User: The target is a YkgJ family cysteine cluster protein from Desulfobulbaceae.

Target sequence: MTTKAAKNLDAYYSGSIDDKLRVARQLFQQQGARLLSQQDILDALKGLQQGEAKLNRQMQAMNMGSRCSSCAAGTDGGCCSSFMAGNTDAILLLINLLLGITIDQRNNGDECCYLGPQGCIFIIKPIFCLNYNCGHIKEAATQDEMRDLEMLAGALLGKQTKLEAVILERLEEK

Starting minibinder: SKVFDSAYAEYLATKIKRQPSNDKKVKEILKELEKVVKYDLLEESKKSIRENLTYALKKVKNKELKEMIENILKKLQ

Folding the sequences together gives this model.
Amino acid sequence: MTTKAAKNLDAYYSGSIDDKLRVARQLFQQQGARLLSQQDILDALKGLQQGEAKLNRQMQAMNMGSRCSSCAAGTDGGCCSSFMAGNTDAILLLINLLLGITIDQRNNGDECCYLGPQGCIFIIKPIFCLNYNCGHIKEAATQDEMRDLEMLAGALLGKQTKLEAVILERLEEK
Amino acid sequence: SKVFDSAYAEYLATKIKRQPSNDKKVKEILKELEKVVKYDLLEESKKSIRENLTYALKKVKNKELKEMIENILKKLQ
């Protein structure tokens, strides 16, 4: 890996929350149209959206919205904390920008700066924010429900991981 | 499940590869990866994890983290 490539990876993964969003916006402004002109990237983005829709339908069927709301009302504040915002890398932010959202940070105190009035602003959420492996959900769900949830989450995570690698390669090709 | 566990382990291994100088984050990820590799994983995923960890071993400088990576690689053989 070249020194420039190593410096780029630091900017994508190791920076502050604000720095990573700045980098993602710069990448989108500079290279977004080029990335969106490439059919394999368009197909992968559509696959991510389809996978997210399937996962969301399973989560709704399992009533995870009300269960997560009940947990978030507890003393721990749920899973959407400012610590979780720090786990969001610039490539995931770029993927969401490519999917057409605008990303604005909010001053939410101890809660995640990416939590909007309607919940998380991301179409493709960080893996740690999906709550699919939450003990509360596991206790309430049947074995079949958990199997289906984990299959859908795994499939989505696989697609996300592959697209991340492709984007990193294309950013180096410029 | 085997599919999810495999995808998650692959994800964790790629995150180490992407930030090998971030000792605190690498250590957190390695602790989680140690738990996940105990599960039954797809052979294709084990191959990918081994490749990513072998690359990371060349880039990570912290001796403790190198030892953690080496131990995980032994478990994946």
């Amino acid at each position: 890996m070249t020194t420039k490539a190593a410096k780029n990876l630091d900017a994508y993964y190791s920076g502050s929350i604000d720095d990573k969003l700045r980098v993602a916006r710069q990448l989108f402004q500079q290279q977004g149209a080029r990335l969106l002109s490439q059919q394999d990237i368009l197909d992968a983005l559509k696959g991510l959206q389809q996978g997210e829709a399937k996962l969301n339908r399973q989560m709704q069927a399992m009533n995870m919205g009300s269960r997560c709301s009940s947990c978030a009302a507890g003393t721990d504040g749920g899973c959407c904390s400012s610590f979780m915002a720090g786990n969001t890398d610039a490539i995931l932010l770029l993927i969401n920008l490519l999917l057409g959202i605008t990303i604005d940070q909010r001053n939410n105190g101890d809660e995640c700066c990416y939590l909007g009035p309607q919940g998380c602003i991301f179409i493709i959420k960080p893996i740690f924010c999906l709550n699919y492996n939450c003990g509360h959900i596991k206790e309430a769900a049947t074995q079949d429900e958990m199997r289906d949830l984990e299959m859908l989450a795994g499939a989505l995570l696989g697609k996300q991981t592959k697209l991340e690698a492709v984007i990193l390669e294309r950013l180096e090709e410029k | 499940s085997k599919v999810f566990d495999s995808a998650y382990a692959e994800y964790l291994a790629t995150k180490i590869k992407r930030q090998p100088s971030n000792d605190k984050k690498v250590k957190e990820i390695l602790k989680e990866l140690e738990k996940v590799v105990k599960y039954d994983l797809l052979e294709e995923s084990k191959k990918s994890i081994r490749e990513n960890l072998t690359y990371a071993l060349k880039k990570v400088k912290n001796k403790e983290l190198k030892e953690m990576i080496e131990n995980i690689l032994k478990k994946l053989q």

Expert: All structures and binding outcomes here are computed predictions, not measurements.

User: The binder's R18, in helix 1, rests against the target's Y13 and L168. Does R18F enhance binding?

Expert: No, predicted binding is diminished, so the starting design stays. F18 keeps those contacts and reaches the target's E164, but losing the positive charge beside that acid may cost more than the ring adds.

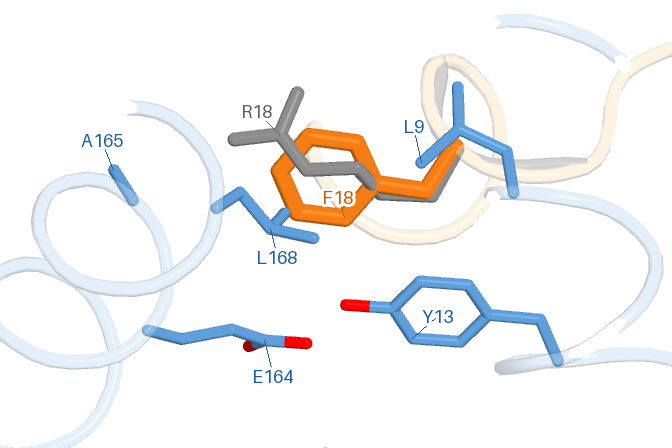
R18F near the target's Y13, E164 and L168, with the old side chain gray, the new one orange and target residues blue. The close-ups each come from a single predicted structure, whose polar contacts are dashed; a bond that most other predictions lack is treated as absent in the text.

User: F4, early in helix 1, lies against the target's E150, A153 and G154. Which way does binding move with F4A?

Expert: Sharply downward in the prediction, with no reliable bound arrangement. The target's small alanine and glycine probably leave a hollow that a ring fills and a methyl group cannot.

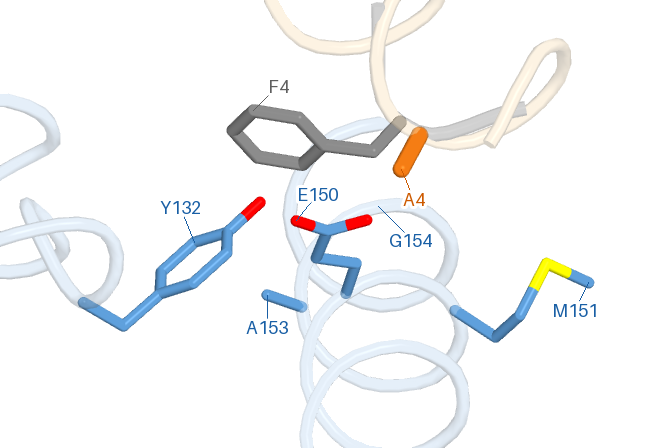
F4A beside the target's E150, A153 and G154.

User: F4M/A7E changes that ring along with A7, which meets the target's G154 and L157. Does it gain or lose affinity?

Expert: It loses much of its predicted affinity and cannot be placed with confidence. Methionine may fill the hollow poorly, or glutamate may bury a charge in a tight spot.

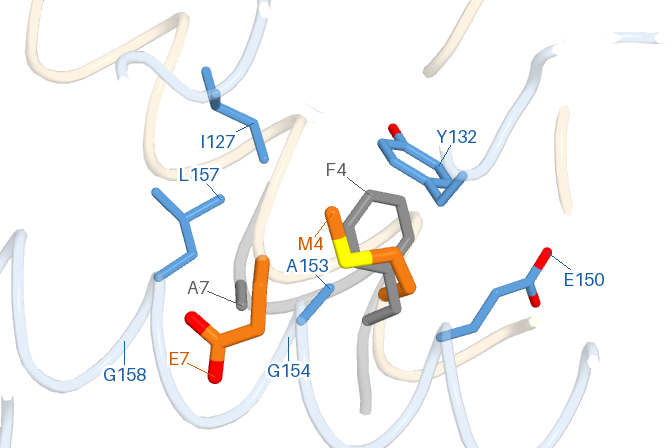
F4M/A7E near the target's A153, G154 and L157.

User: Y8L/R18F pairs the earlier R18 mutation with one at helix 1's Y8, which touches the target's L157. Stronger or weaker?

Expert: A weaker predicted binder. L8 still touches L157, and F18 again adds the target's E164. The binder's T14 and N22 gain contacts with the target's T161 and S14, respectively. R18F also lost alone, so leucine need not be responsible.

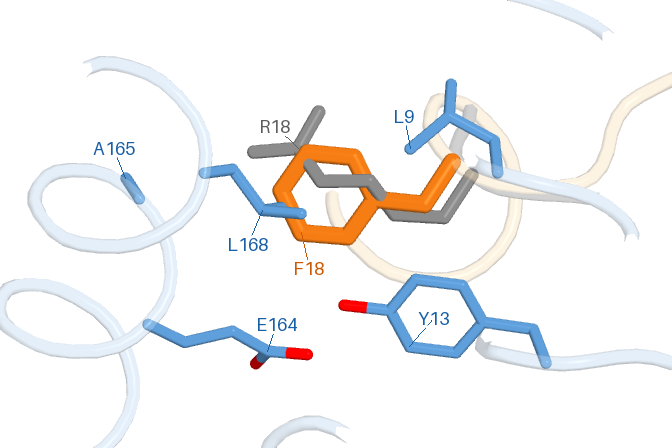
R18F near the target's Y13, E164 and L168.

User: Y11, midway along helix 1, contacts the target's I127 and L157. Where, if anywhere, does Y11E/R18T move binding?

Expert: Far downward, the model predicts, and no dependable complex emerges. Glutamate seems ill suited to those greasy neighbors, and threonine may be too short at 18. Either could be the cause.

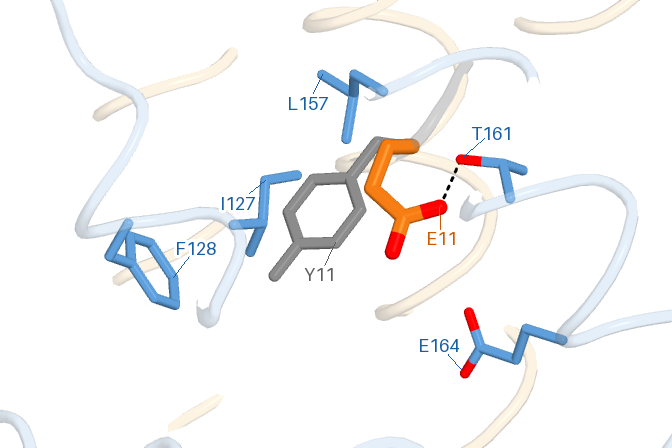
Y11E near the target's I127 and L157.

User: V3 in helix 1 touches the target's M151, and A7 sits by its G154 and L157. Does V3I/A7Y enhance binding?

Expert: No, predicted binding is greatly diminished. I3 only grazes M151, while Y7 meets the target's G154 and G158 but loses L157. Although F4 gains the target's I127, the bulk at 7 may wedge the helices apart. Neither mutation is isolated.

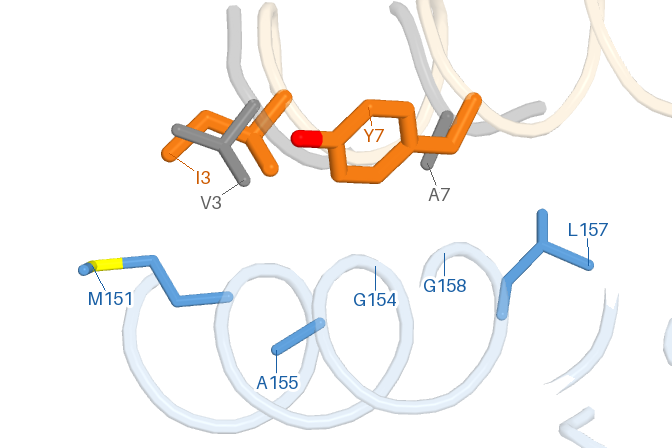
V3I/A7Y near the target's M151, G154 and G158.

User: I16, K38 and K59, in helices 1, 2 and 3, make no lasting target contact. Which direction does I16V/K38E/K59A take binding?

Expert: Upward in the prediction, making this the best design so far and carrying all three forward. The new residues make no lasting contact either, so the contacts do not explain the gain.

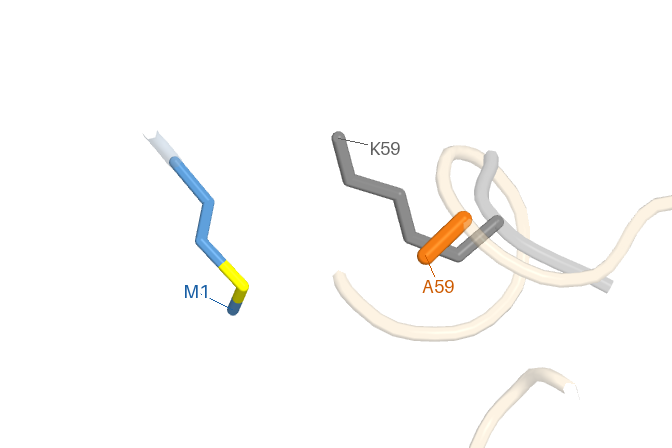
K59A with the target's M1.

User: F4 now also reaches the target's I127 and Y132, A7 remains by its G154 and L157, and helix 3's Y55 touches its M1. Does F4V/A7V/Y55F gain or lose affinity?

Expert: It loses heavily in predicted affinity, and its placement is uncertain. Valine may be too small at 4 and too wide at 7, and it favors helices less than alanine does. Y55F cannot be judged separately.

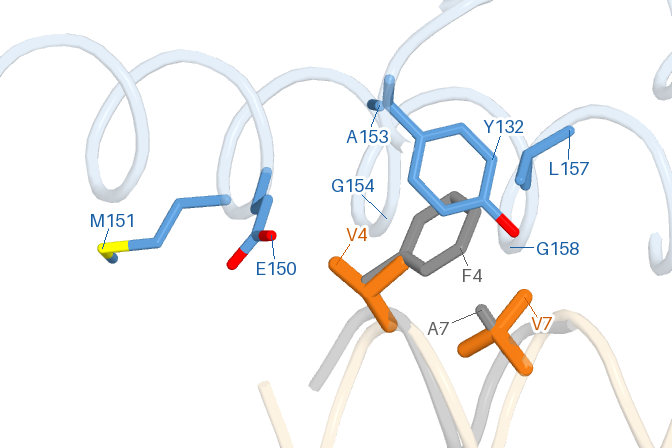
F4V/A7V near the target's A153, G154 and L157.

User: R18 currently touches the target's Y13 and L168 and forms a salt bridge with its E164. Is R18Y a stronger or weaker binder?

Expert: A stronger one, by prediction, and it becomes the best design so far. Y18 touches the same residues without the salt bridge. Since phenylalanine lost on the earlier background, the hydroxyl may matter, perhaps by suiting the polar surroundings of E164. The contacts alone do not settle that.

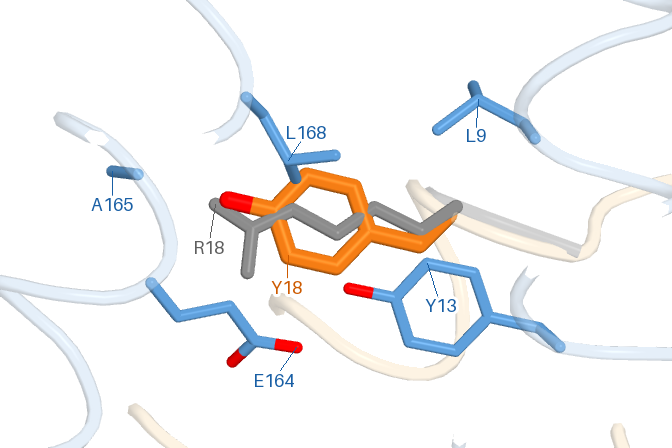
R18Y near the target's Y13, E164 and L168.

User: The binder's S1 makes a backbone hydrogen bond to the target's E150, and helix 2's K25 brushes its N87. In what direction, if any, does S1D/K25W move binding?

Expert: Steeply downward, as modelled. D1 touches E150 without the hydrogen bond, and W25 leans on N87. Y8 gains the target's I127, but V3 loses its M151. Repulsion between the acids could dislodge the start of helix 1, though tryptophan's bulk may also contribute.

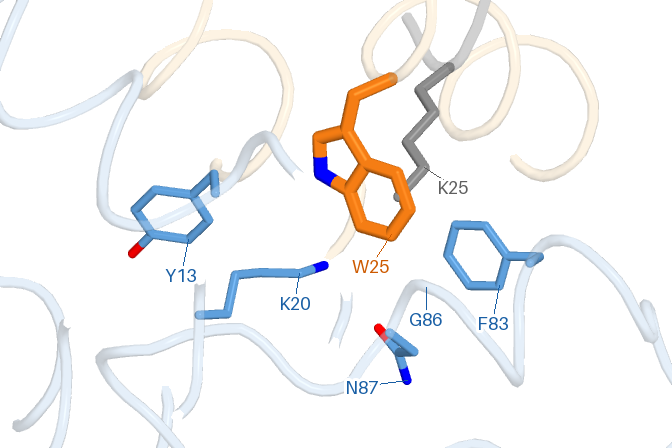
K25W near the target's Y13 and N87.

User: K15 in helix 1 forms salt bridges with the target's D89 and E164, while Y18 contacts its Y13, E164 and L168. Does K15V/Y18F enhance binding?

Expert: No, predicted binding is severely diminished, with no trustworthy docking. Removing both the charge and the hydroxyl probably leaves the target's acids without polar partners.

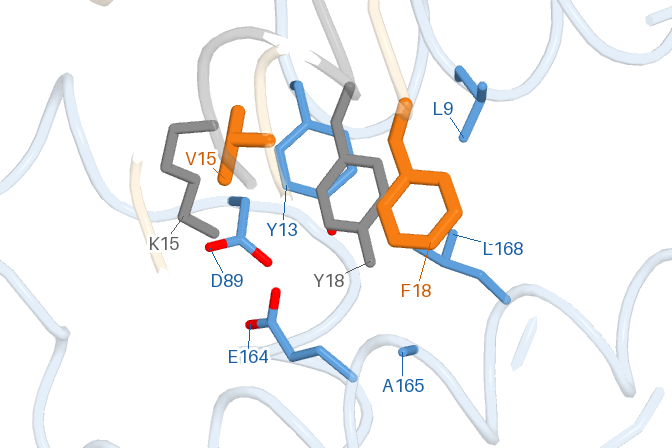
K15V/Y18F near the target's Y13, D89 and E164.

User: Y8 now lies against the target's F128 and L157, and K15 still pairs with its acids. Which way does Y8K/K15R move binding?

Expert: Predicted binding stays about flat, and neither mutation is kept. R15 preserves both salt bridges, while K8 merely skims L157. The ring at 8 appears dispensable, unless arginine offsets its loss.

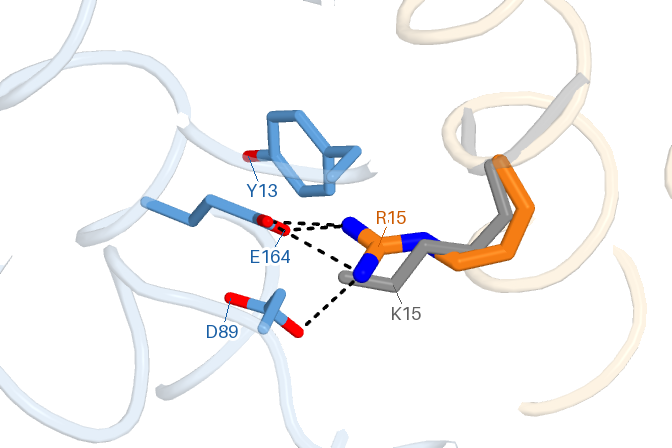
K15R near the target's D89 and E164.

User: K15R/Q19N combines that arginine with a mutation at Q19, a loop residue touching the target's Y13. Is affinity gained or lost?

Expert: Predicted affinity is gained, and both mutations join the best design so far. R15 bridges only to the target's E164, N19 lightly touches its Y13 and S14, and Y8 leaves its F128. The binder's P20 now settles against the target's M1, A6 and L9. Asparagine may reshape the loop to allow this, but neither mutation is tested alone.

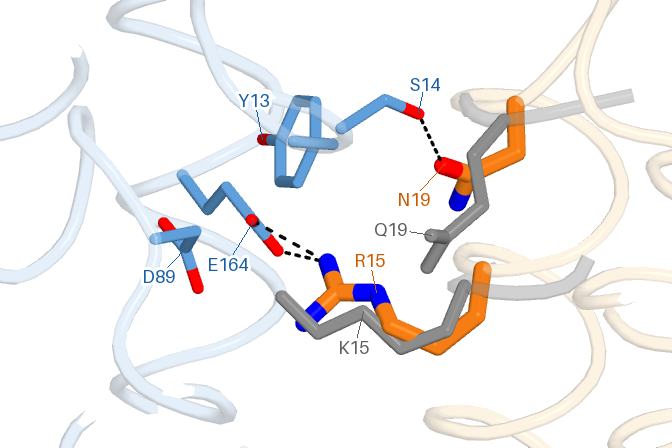
K15R/Q19N near the target's Y13, S14 and E164.

User: Y11 still contacts the target's I127 and L157. Is Y11F stronger or weaker?

Expert: Neither; it is predicted to bind about equally, so Y11 stays. F11 keeps both contacts, and R15 picks up the target's D89. The ring, rather than the hydroxyl, seems to do the work here.

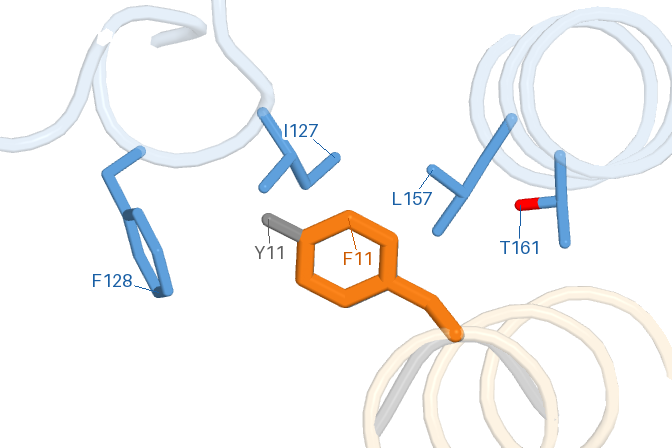
Y11F near the target's I127 and L157.

User: Y8 now has only slight contact with the target's L157. Where does Y8M move binding?

Expert: Predicted binding stays roughly put, and Y8 remains. M8 touches the target's I127, Y11 gains its F128, and R15 reaches its D89. Position 8 probably lies at the tolerant edge of the interface.

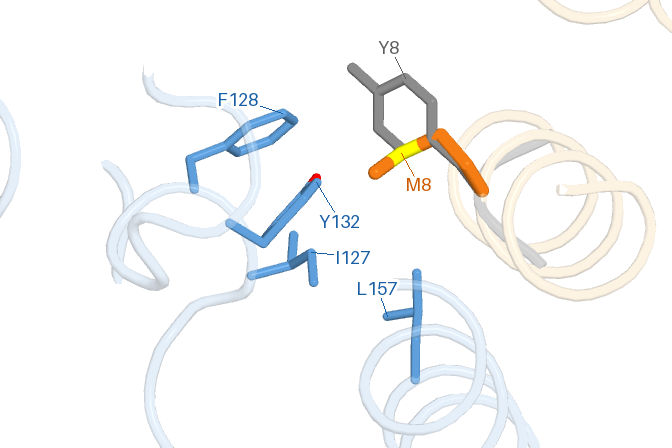
Y8M near the target's I127 and L157.

User: Y18 contacts the target's L9, Y13, E164 and L168, N19 brushes its Y13 and S14, and Y55 grazes its M1. Does Y18R/N19Q/Y55K enhance binding?

Expert: No, predicted binding is much diminished. R18 restores a salt bridge with E164 but loses L9, Q19 touches Y13, and K55 makes no lasting contact. P20 comes away from the target's M1, A6 and L9, despite added contacts from Y11 and R15. Undoing the earlier mutations at 18 and 19 likely weakens this nonpolar packing, though Y55K may share the blame.

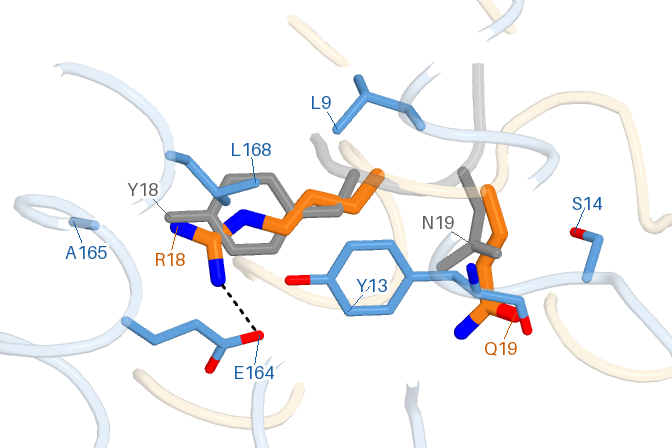
Y18R/N19Q near the target's L9, Y13 and E164.

User: Which design is best overall, and what does this target want?

Expert: The best carries K15R/I16V/R18Y/Q19N/K38E/K59A. Its modelled interface is confident, and it is predicted to bind far better than the start.

Final sequence: SKVFDSAYAEYLATRVKYNPSNDKKVKEILKELEKVVEYDLLEESKKSIRENLTYALKAVKNKELKEMIENILKKLQ

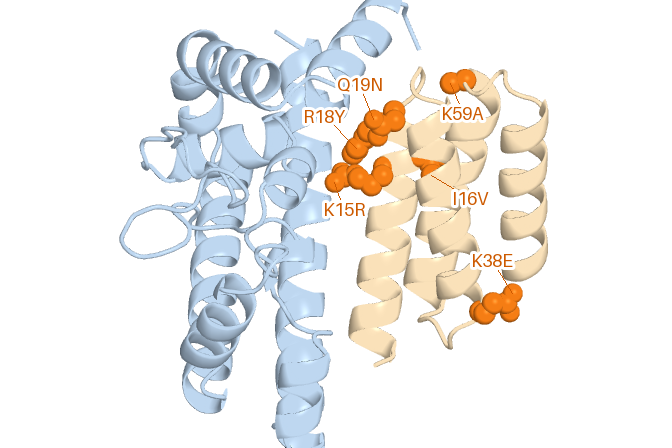
The final complex, with the target pale blue, the binder pale orange and side chains that differ from the start as orange spheres.

The predictions favor an interface carried by the binder's helix 1 and the following loop. The clearest need is phenylalanine at 4, against the target's I127, Y132, E150, A153 and G154. They also favor a small alanine at 7 by the target's G154, and either tyrosine or phenylalanine at 11 against its I127 and L157. Position 8 is more forgiving.

Farther along, they favor a positive side chain at 15 facing the target's E164, and tyrosine at 18 among its L9, Y13 and L168. R15 and N19 together accompany the binder's P20 resting against the target's M1, A6 and L9.

Avoid shrinking position 4 or using phenylalanine at 18. On weaker evidence from combined mutations, also avoid bulk or charge at 7, acids at 1 or 11, and loss of the positive charge at 15.